# Minibinder variants against a DUF4309 protein

The target is a DUF4309 domain-containing protein from Shimazuella alba.

Target sequence: MIIGIHKNRIIDIRYFNPILQKITLEQLKDAGIPDKEYDHMNLDQHFVVYHMGKYKLRMVFPKPTADVPSPNLISVSLVDINYAS

Starting binder: MRRRRRILRFILREMRDAIRRARRLLRRAARDPSAFETRTAVESDGTVTITYTATDGQTLTVVAPEGEPLDLDRPIIELADLETALERFERAV

Folding the sequences together gives this model.
Amino acid sequence: MIIGIHKNRIIDIRYFNPILQKITLEQLKDAGIPDKEYDHMNLDQHFVVYHMGKYKLRMVFPKPTADVPSPNLISVSLVDINYAS
Amino acid sequence: MRRRRRILRFILREMRDAIRRARRLLRRAARDPSAFETRTAVESDGTVTITYTATDGQTLTVVAPEGEPLDLDRPIIELADLETALERFERAV
């Protein structure tokens, strides 16, 4: 678990656990329409975002490829919706 | 479609449980710092990474700007509020 703090306030929480890898990108998107979905500019990461009030729930996957179109979930983050991260 | 709601609820529950463990760990670190190994690293971008390791091997990492005083009481309170918010989100899914 990683907690990001700025001005003594929690702005970001990141959760990594192998149990998350049971969930595929296809299964998550079948669970609900994401508010945003995009690739990281430089890293091999794909983001699926759900808005949860004043927070964003950000799901992190490897980038989908033709060979692996539905990769496994790596991590989940809670991010303050007003904080640009 | 039943699978749809279960997957989101599973993720929200995992986050809530992880936050609860982190809150308990920070409370223990605040009450008894000697029971923890603390490692601090300053990154090239000016952020500070603080890792709390309990004797049972549980770890928590905090990332903050360099030079910013860290008061554990505030994050502990905010984590409790986040646990409550996640429980509410889970019920709404």
């Amino acid at each position: 678990m990683i907690i990001g703090i700025h001005k003594n306030r929690i702005i970001d929480i990141r959760y990594f656990n192998p149990i998350l890898q049971k969930i595929t990108l296809e299964q998550l998107k079948d669970a609900g329409i994401p508010d945003k979905e995009y690739d990281h500019m430089n890293l091999d990461q794909h983001f699926v975002v759900y808005h949860m009030g004043k927070y964003k729930l950000r799901m992190v996957f490897p980038k989908p490829t033709a060979d692996v179109p539905s990769p496994n979930l790596i991590s989940v983050s809670l991010v303050d919706i007003n904080y640009a991260s | 479609m039943r699978r749809r709601r279960r997957i989101l609820r599973f993720i929200l529950r995992e986050m809530r449980d992880a936050i609860r463990r982190a809150r308990r760990l920070l409370r223990r670190a605040a009450r008894d710092p000697s029971a923890f190994e603390t490692r601090t690293a300053v990154e090239s971008d000016g952020t500070v990474t603080i890792t709390y390791t309990a004797t049972d091997g549980q770890t928590l990492t905090v990332v903050a700007p360099e030079g910013e005083p860290l008061d554990l009481d505030r994050p502990i309170i905010e984590l409790a509020d986040l646990e409550t918010a996640l429980e509410r989100f889970e019920r709404a899914v």

All structures and binding outcomes here are computed predictions, untested by experiment.

## 1. Positions 3 and 15

Changing the binder's arginine 3 to phenylalanine and methionine 15 to asparagine is predicted to weaken binding greatly relative to the starting design, our reference. The variant cannot be placed reliably on the target. Arg3, in a loop, has no consistent contact to lose, whereas Met15 reaches from the first helix to target Tyr15, Val76 and Leu78. A short, polar amide probably suits that hydrophobic patch poorly, though neither substitution is tested alone.

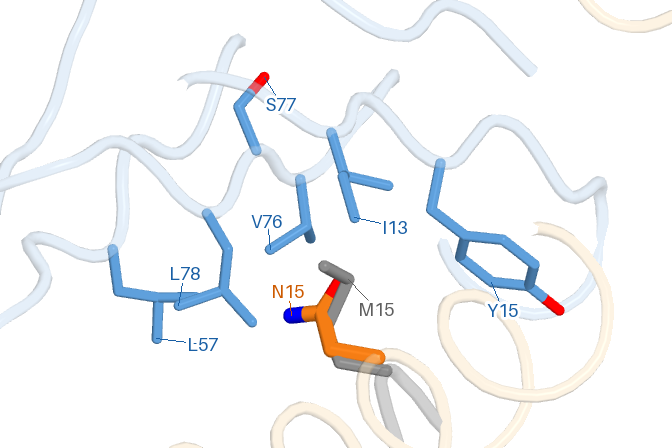
Methionine 15 to asparagine near target Tyr15, Val76 and Leu78, with the old side chain gray, the new one orange and target residues blue. The close-ups each come from a single predicted structure, whose polar contacts are dashed; some don't hold up in repeat predictions, and the text doesn't count them.

## 2. Positions 11 and 61

With isoleucine 11 to arginine and threonine 61 to tryptophan, predicted affinity is much lower. Binder Ile11, in the first helix, sits against target Ile23, Met59 and Val76; arginine trades Val76 for Leu28 and brings charge into a nonpolar site. In the binder's third strand, residue 61 switches its backbone hydrogen bonds from target Met1 and Ile3 to Ile3 and Ile5, suggesting that the strand pairing slips. Either disturbance could be costly.

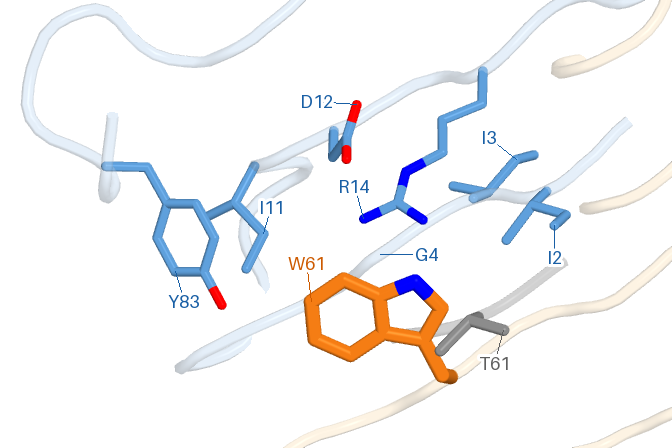
Threonine 61 to tryptophan near target Ile2, Ile3, Gly4 and Tyr83, with the old binder overlaid on the new pose.

## 3. Positions 68 and 79

Glutamate 68 to aspartate, together with leucine 79 to alanine, is predicted to weaken binding. The shorter loop residue keeps its contacts with target His6 and Lys7. In the binder's second helix, however, Leu79 covers target Ile3 and Ile10, and alanine only grazes Ile10. That lost hydrophobic packing seems the likelier cause, although binder Glu78 also loses its salt bridge to target Arg9.

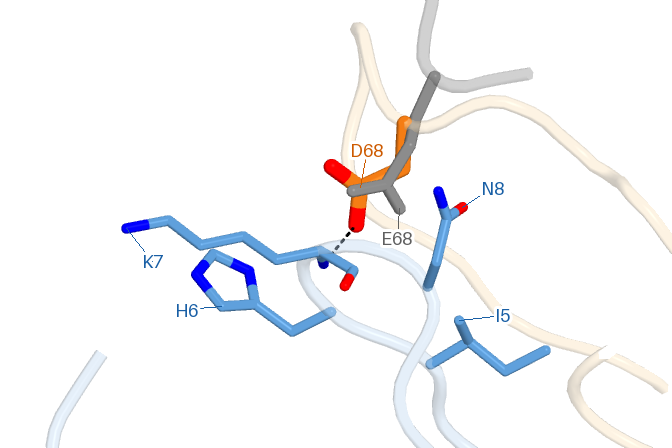
Glutamate 68 to aspartate beside target Ile5, His6, Lys7 and Asn8.

## 4. Positions 74 and 78

The variant carrying arginine 74 to tryptophan and glutamate 78 to lysine is predicted to bind more weakly. Both sit in the second helix. Tryptophan extends the contact from target Asn8 to Ile5, Arg9 and Ile10. Lysine still touches target Ile10 but gives up glutamate's hydrogen bond to that residue's backbone and its salt bridge to Arg9. Losing those bonds while placing a positive charge near arginine may outweigh the extra surface covered.

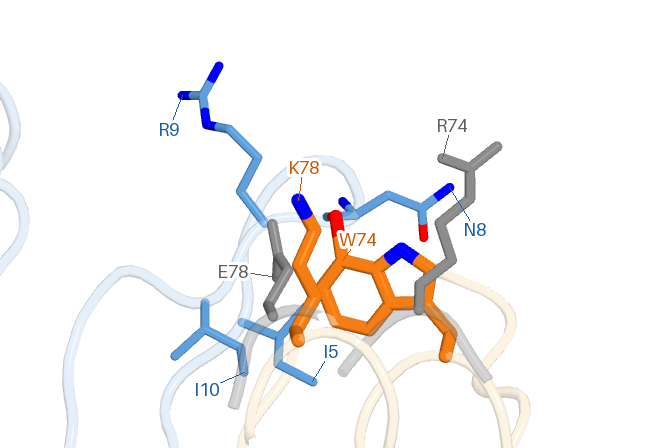
Arginine 74 to tryptophan and glutamate 78 to lysine beside target Ile5, Asn8, Arg9 and Ile10.

## 5. Positions 70 and 89

Predicted binding is sharply reduced by leucine 70 to methionine with phenylalanine 89 to asparagine. Met70, in a loop, meets target Ile5 more fully than leucine does, and Asn89, late in the second helix, still touches target Met52. Elsewhere, binder Pro75 leaves target Ile5 and binder Glu78 leaves target Arg9. The helix may be repositioned, but these contacts do not readily explain so large a drop.

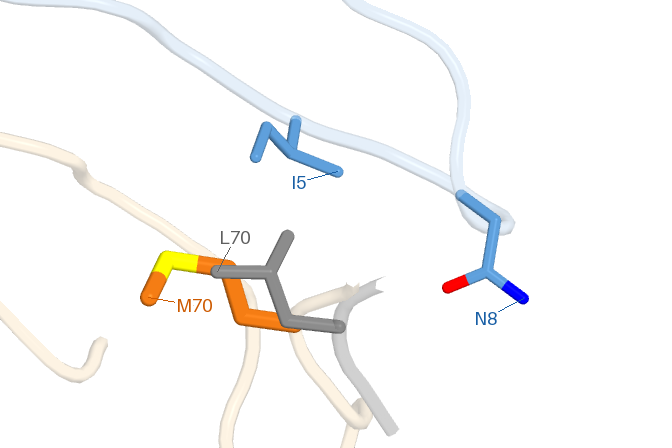
Leucine 70 to methionine near target Ile5 and Asn8.

## 6. Positions 19 and 89

Pairing isoleucine 19 to phenylalanine with phenylalanine 89 to leucine lowers predicted affinity. In the first helix, Phe19 keeps isoleucine's contacts with target Met1 and Ile13 and adds Leu78, while Leu89 stays against target Met52. The ring at 19 may be too bulky, but the contacts show no clear cause.

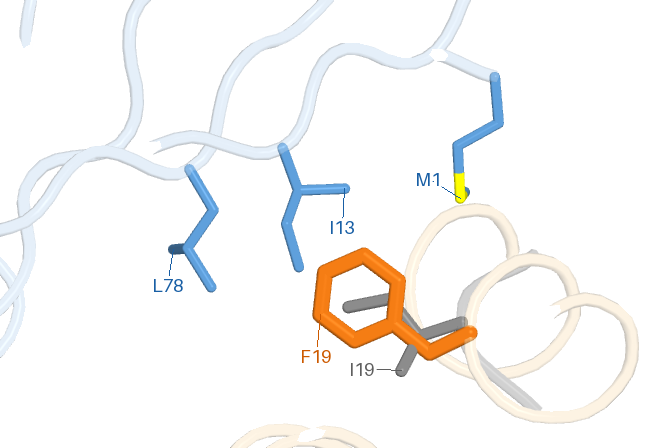
Isoleucine 19 to phenylalanine among target Met1, Ile13 and Leu78.

## 7. Positions 11 and 78

Isoleucine 11 to phenylalanine plus glutamate 78 to valine is predicted to weaken binding severely. No trustworthy bound arrangement emerges. A rigid ring may not fit where isoleucine nestles among target Ile23, Met59 and Val76, and valine's side chain cannot hydrogen-bond to the backbone of target Ile10. With arginine at 11 also part of a poor variant, this site may select for shape as well as hydrophobicity.

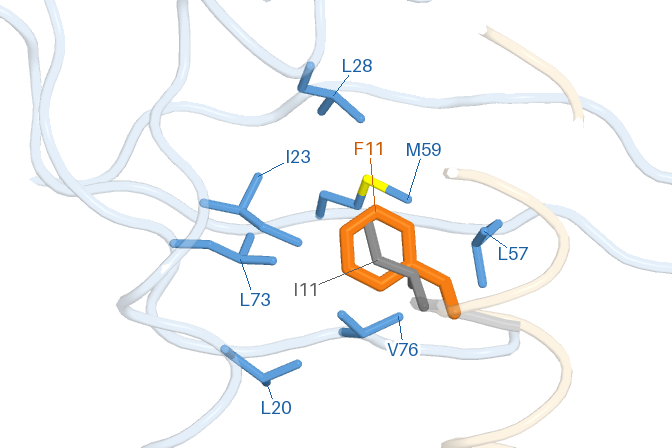
Isoleucine 11 to phenylalanine among target Ile23, Leu28, Met59 and Val76.

## 8. Positions 68 and 70

For glutamate 68 to leucine and leucine 70 to asparagine, predicted binding is essentially unchanged. Both loop positions disengage, giving up Glu68's contacts with target His6 and Lys7 and Leu70's light touch on target Ile5 and Asn8. Binder Glu66 now hydrogen-bonds to target His6, and binder Pro69 meets target Asn8, so the loop appears able to compensate through its other residues.

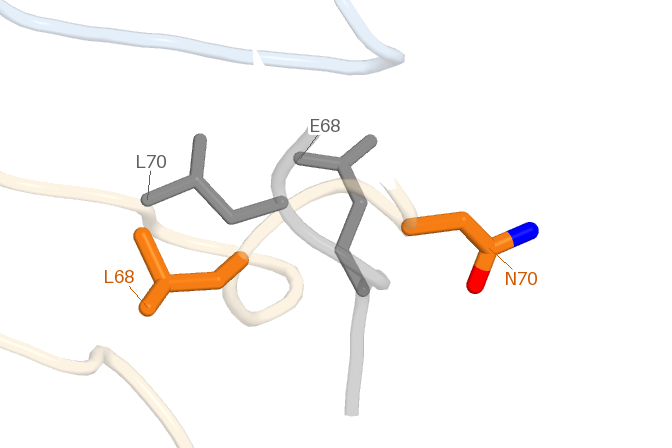
Glutamate 68 to leucine and leucine 70 to asparagine, with the old binder overlaid on the new pose and no target residue near enough to draw.

## 9. Positions 59 and 75

Threonine 59 to serine with proline 75 to serine leaves predicted affinity about where it is. Strand position 59 makes no lasting target contact with either side chain. In the second helix, Pro75 rests against target Ile5 and Ile10, which serine only brushes. Proline seems dispensable, perhaps helped by new contacts such as binder Leu82 with target Ile13.

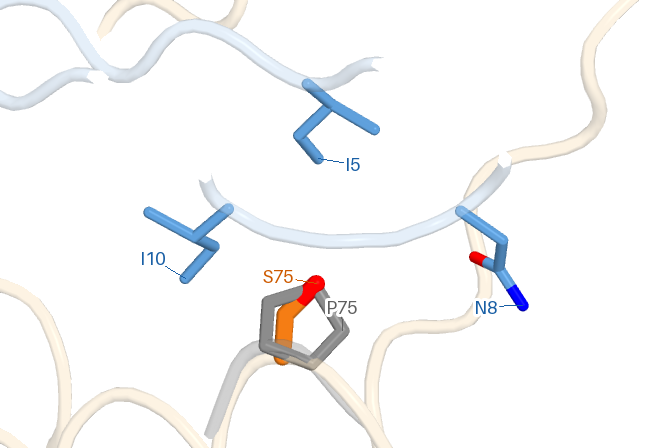
Proline 75 to serine near target Ile5, Asn8 and Ile10.

## 10. Positions 74 and 86

There is little predicted effect on binding from arginine 74 to threonine and leucine 86 to methionine. Thr74 scarcely reaches target Asn8, suggesting that arginine's contact there contributes little. Farther along the second helix, methionine takes over leucine's contact with target Leu78, a conservative exchange between nonpolar side chains.

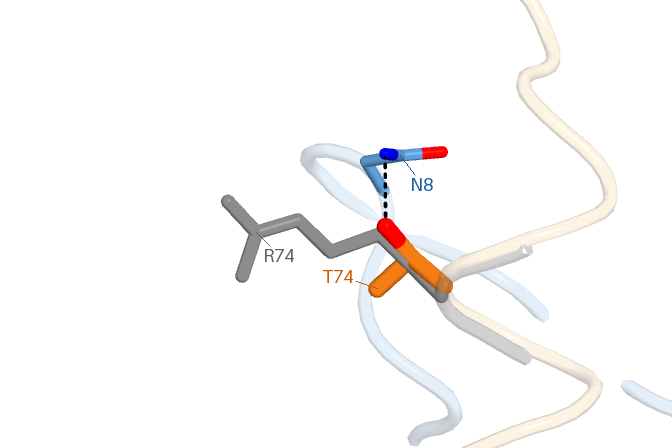
Arginine 74 to threonine beside target Asn8.

## 11. Positions 12 and 68

Substituting leucine 12 to tyrosine and glutamate 68 to glutamine reduces predicted binding. In the first helix, Leu12 lightly touches target Met52 and Leu57, while tyrosine finds no stable partner. Gln68 only skims target residues 5 to 8 and loses the hydrogen bond to the Lys7 backbone. Since variant 8 tolerates losing that bond, the bulky tyrosine may be responsible, or the loop may fail to compensate here.

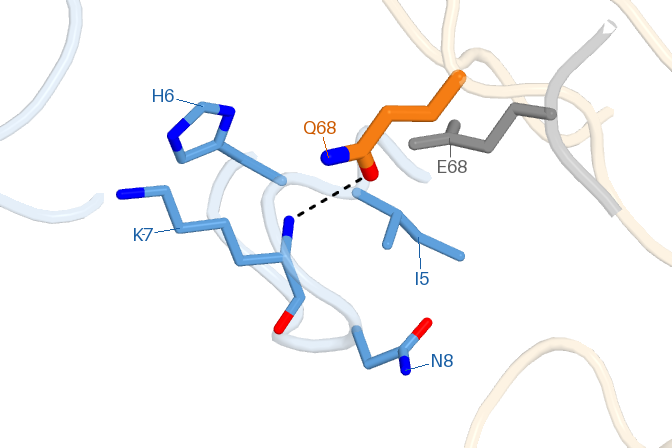
Glutamate 68 to glutamine near target Ile5, His6, Lys7 and Asn8, with the old binder overlaid on the new pose.

## 12. Positions 63 and 85

Valine 63 to alanine, combined with alanine 85 to methionine, is predicted to strengthen binding. Strand residue 63 keeps its backbone hydrogen bonds to target Ile3 and Ile5. In the second helix, Ala85 has no regular partner, but methionine reaches target Tyr55 and Leu78. The added hydrophobic packing is a plausible source of the gain, although the smaller residue at 63 may also help. This variant becomes the reference.

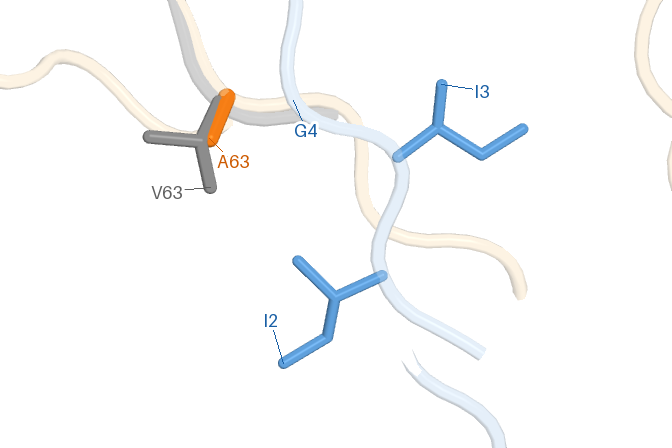
Valine 63 to alanine alongside target Ile2, Ile3 and Gly4.

## 13. Positions 69 and 82

Against the new reference, proline 69 to arginine and leucine 82 to methionine give similar predicted affinity. Loop residue 69 loses only a marginal contact with target Asn8. In the second helix, Met82 keeps target Tyr55 and exchanges Leu78 for Ile10 and Ile13, apparently an even trade of nonpolar surface. Neither substitution is kept.

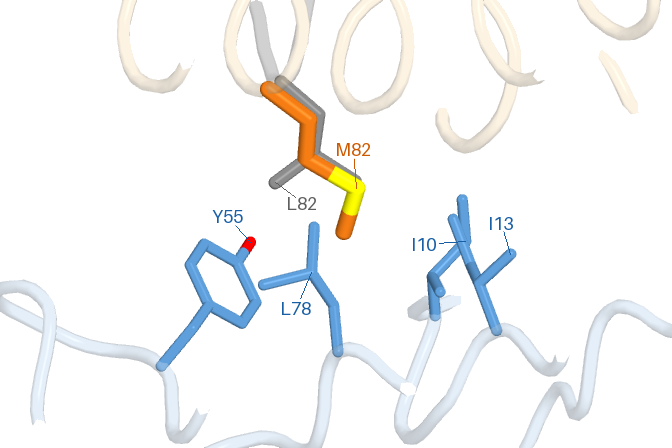
Leucine 82 to methionine among target Ile10, Ile13, Tyr55 and Leu78.

## 14. Positions 75 and 78

With proline 75 to threonine and glutamate 78 to glutamine, the binder is predicted to bind more tightly. Thr75 keeps target Ile10 but lets go of Ile5. Gln78 gives up the salt bridge to target Arg9, yet hydrogen-bonds to the backbone at both Asn8 and Ile10. Binder Arg74 also gains a bond to the target Asn8 backbone.

An amide can both donate and accept hydrogen bonds, which may suit this stretch of backbone better than glutamate, lysine or valine does. Threonine's share cannot be separated, and both substitutions join the reference.

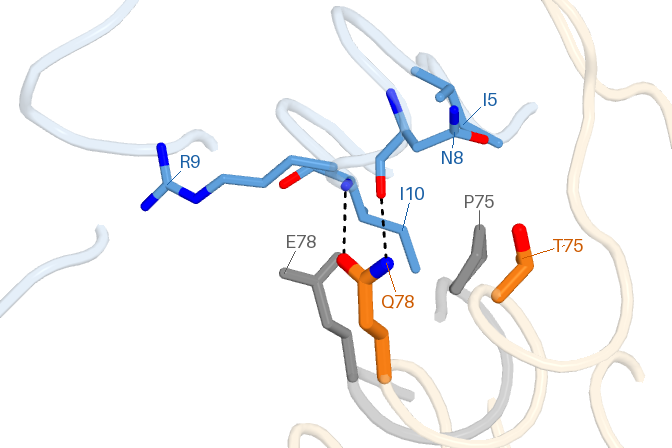
Glutamate 78 to glutamine and proline 75 to threonine beside target Ile5, Asn8, Arg9 and Ile10.

## 15. Positions 58 and 89

Predicted binding holds steady with glutamine 58 to arginine and phenylalanine 89 to glutamate. Strand position 58 stays out of regular contact, and Glu89 still lies against target Met52. A ring at 89 therefore seems unnecessary, which cautions against blaming variants 5 and 6 on its removal alone.

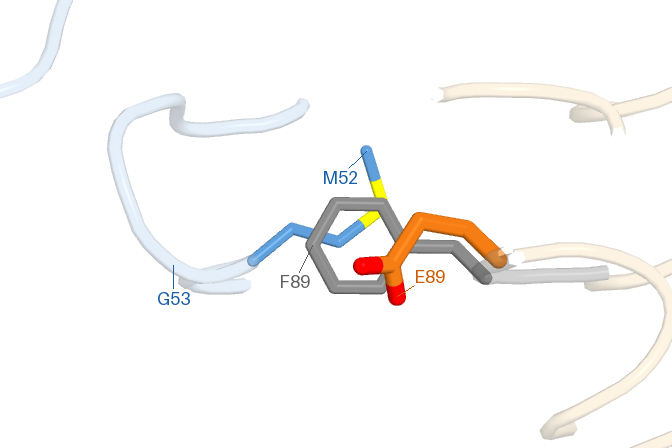
Phenylalanine 89 to glutamate near target Met52 and Gly53.

## 16. Positions 71 and 75

Aspartate 71 to lysine along with threonine 75 to lysine is predicted to weaken binding. Loop residue 71 only grazes target Asn8 either way. Lys75 keeps target Ile10, adds Ile5 and hydrogen-bonds to Asn8, but binder Arg74 loses Asn8 and binder Leu82 loses Ile10. The long lysine may displace its neighbor, and extra positive charge near target Lys7 and Arg9 may also be unfavorable.

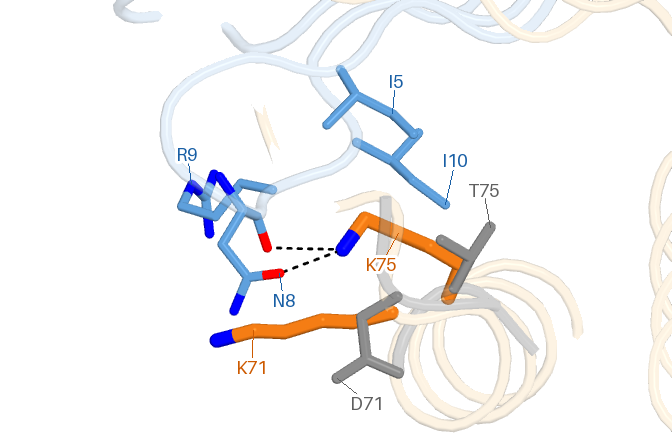
Threonine 75 to lysine and aspartate 71 to lysine near target Ile5, Asn8, Arg9 and Ile10.

## 17. Positions 19 and 82

Isoleucine 19 to threonine and leucine 82 to arginine make no appreciable difference to predicted affinity. Thr19 retains only a faint contact with target Ile13. Arg82 leaves target Leu78 but lies along Ile10, Ile13 and Tyr55, hydrogen-bonding to Tyr55 and the Ile10 backbone. These polar gains may offset the lost packing, which includes binder Met85 leaving target Leu78.

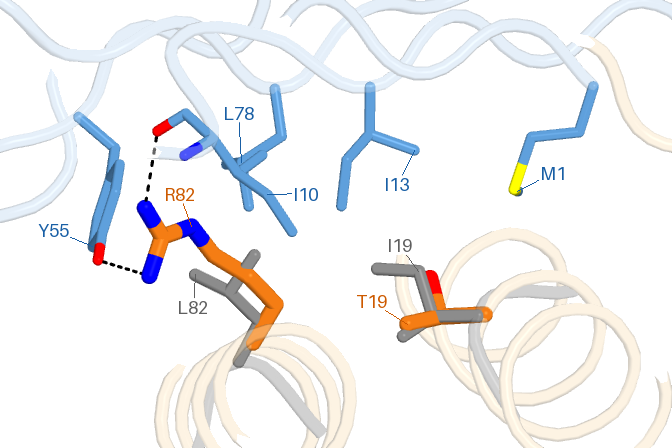
Leucine 82 to arginine and isoleucine 19 to threonine among target Met1, Ile10, Ile13, Tyr55 and Leu78.

## 18. Positions 63 and 68

Predicted affinity is lower with alanine 63 to valine and glutamate 68 to tyrosine. The restored valine preserves the backbone pairing with target Ile3 and Ile5. Tyr68 loses glutamate's hydrogen bonds to the backbone of target Lys7 and Asn8, and binder Pro65 leaves target His6. Unlike in variant 8, no new contacts compensate, which may explain the decline, though valine could contribute too.

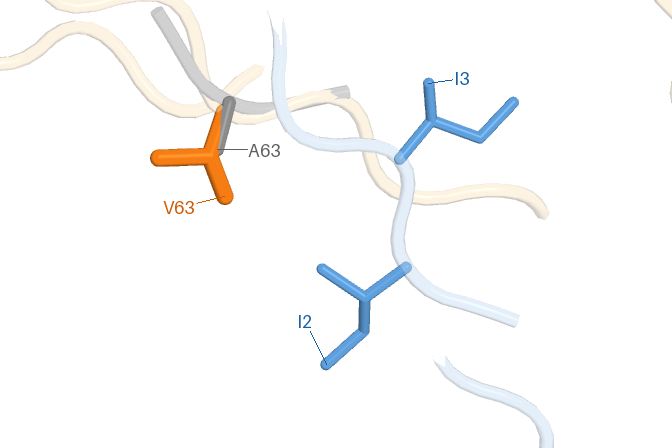
Alanine 63 to valine beside target Ile2 and Ile3.

## The resulting design

The best design is variant 14, which carries valine 63 to alanine, proline 75 to threonine, glutamate 78 to glutamine and alanine 85 to methionine. It is predicted to bind much more tightly than the starting binder, with a confidently modelled interface.

Final binder: MRRRRRILRFILREMRDAIRRARRLLRRAARDPSAFETRTAVESDGTVTITYTATDGQTLTVAAPEGEPLDLDRTIIQLADLETMLERFERAV

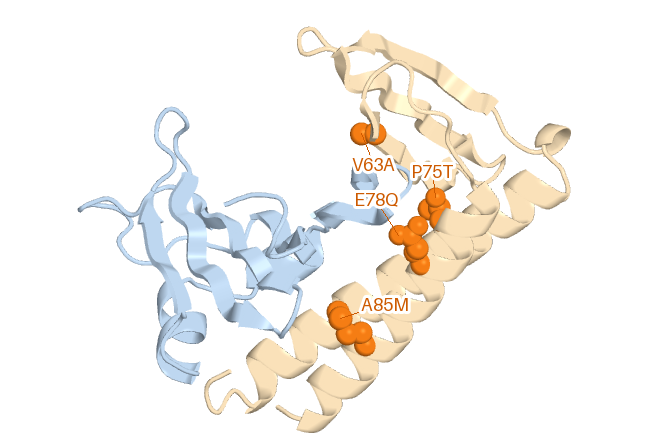
The final complex, with the target pale blue, the binder pale orange and side chains that differ from the start as orange spheres.

## What this target wants

The predictions favor hydrophobic packing on both sides of a paired strand, though effects at single positions remain inferences because every variant has two substitutions. In the binder's first helix, aliphatic Ile11 and Met15 cover target Ile23, Met59, Val76 and Tyr15. Binder residues 61 and 63 pair through their backbones with target Met1, Ile3 and Ile5, with threonine and alanine as the favored side chains.

In the second helix, the predictions favor leucine at 79 against target Ile3 and Ile10, and long nonpolar side chains at 85 and 86 over target Leu78, with Met85 also reaching Tyr55. Facing target Asn8 to Ile10, they favor a compact residue at 75 and a neutral amide at 78. Binder position 82 accepts leucine, methionine or arginine, and the loop around 68 seems to need some contact with target residues 6 to 8.

The changes to avoid are charge or a ring at binder position 11, a short polar residue at 15, a bulky one at 61, truncation at 79, and lysine at 75 or 78. Added contacts alone do not ensure higher predicted affinity.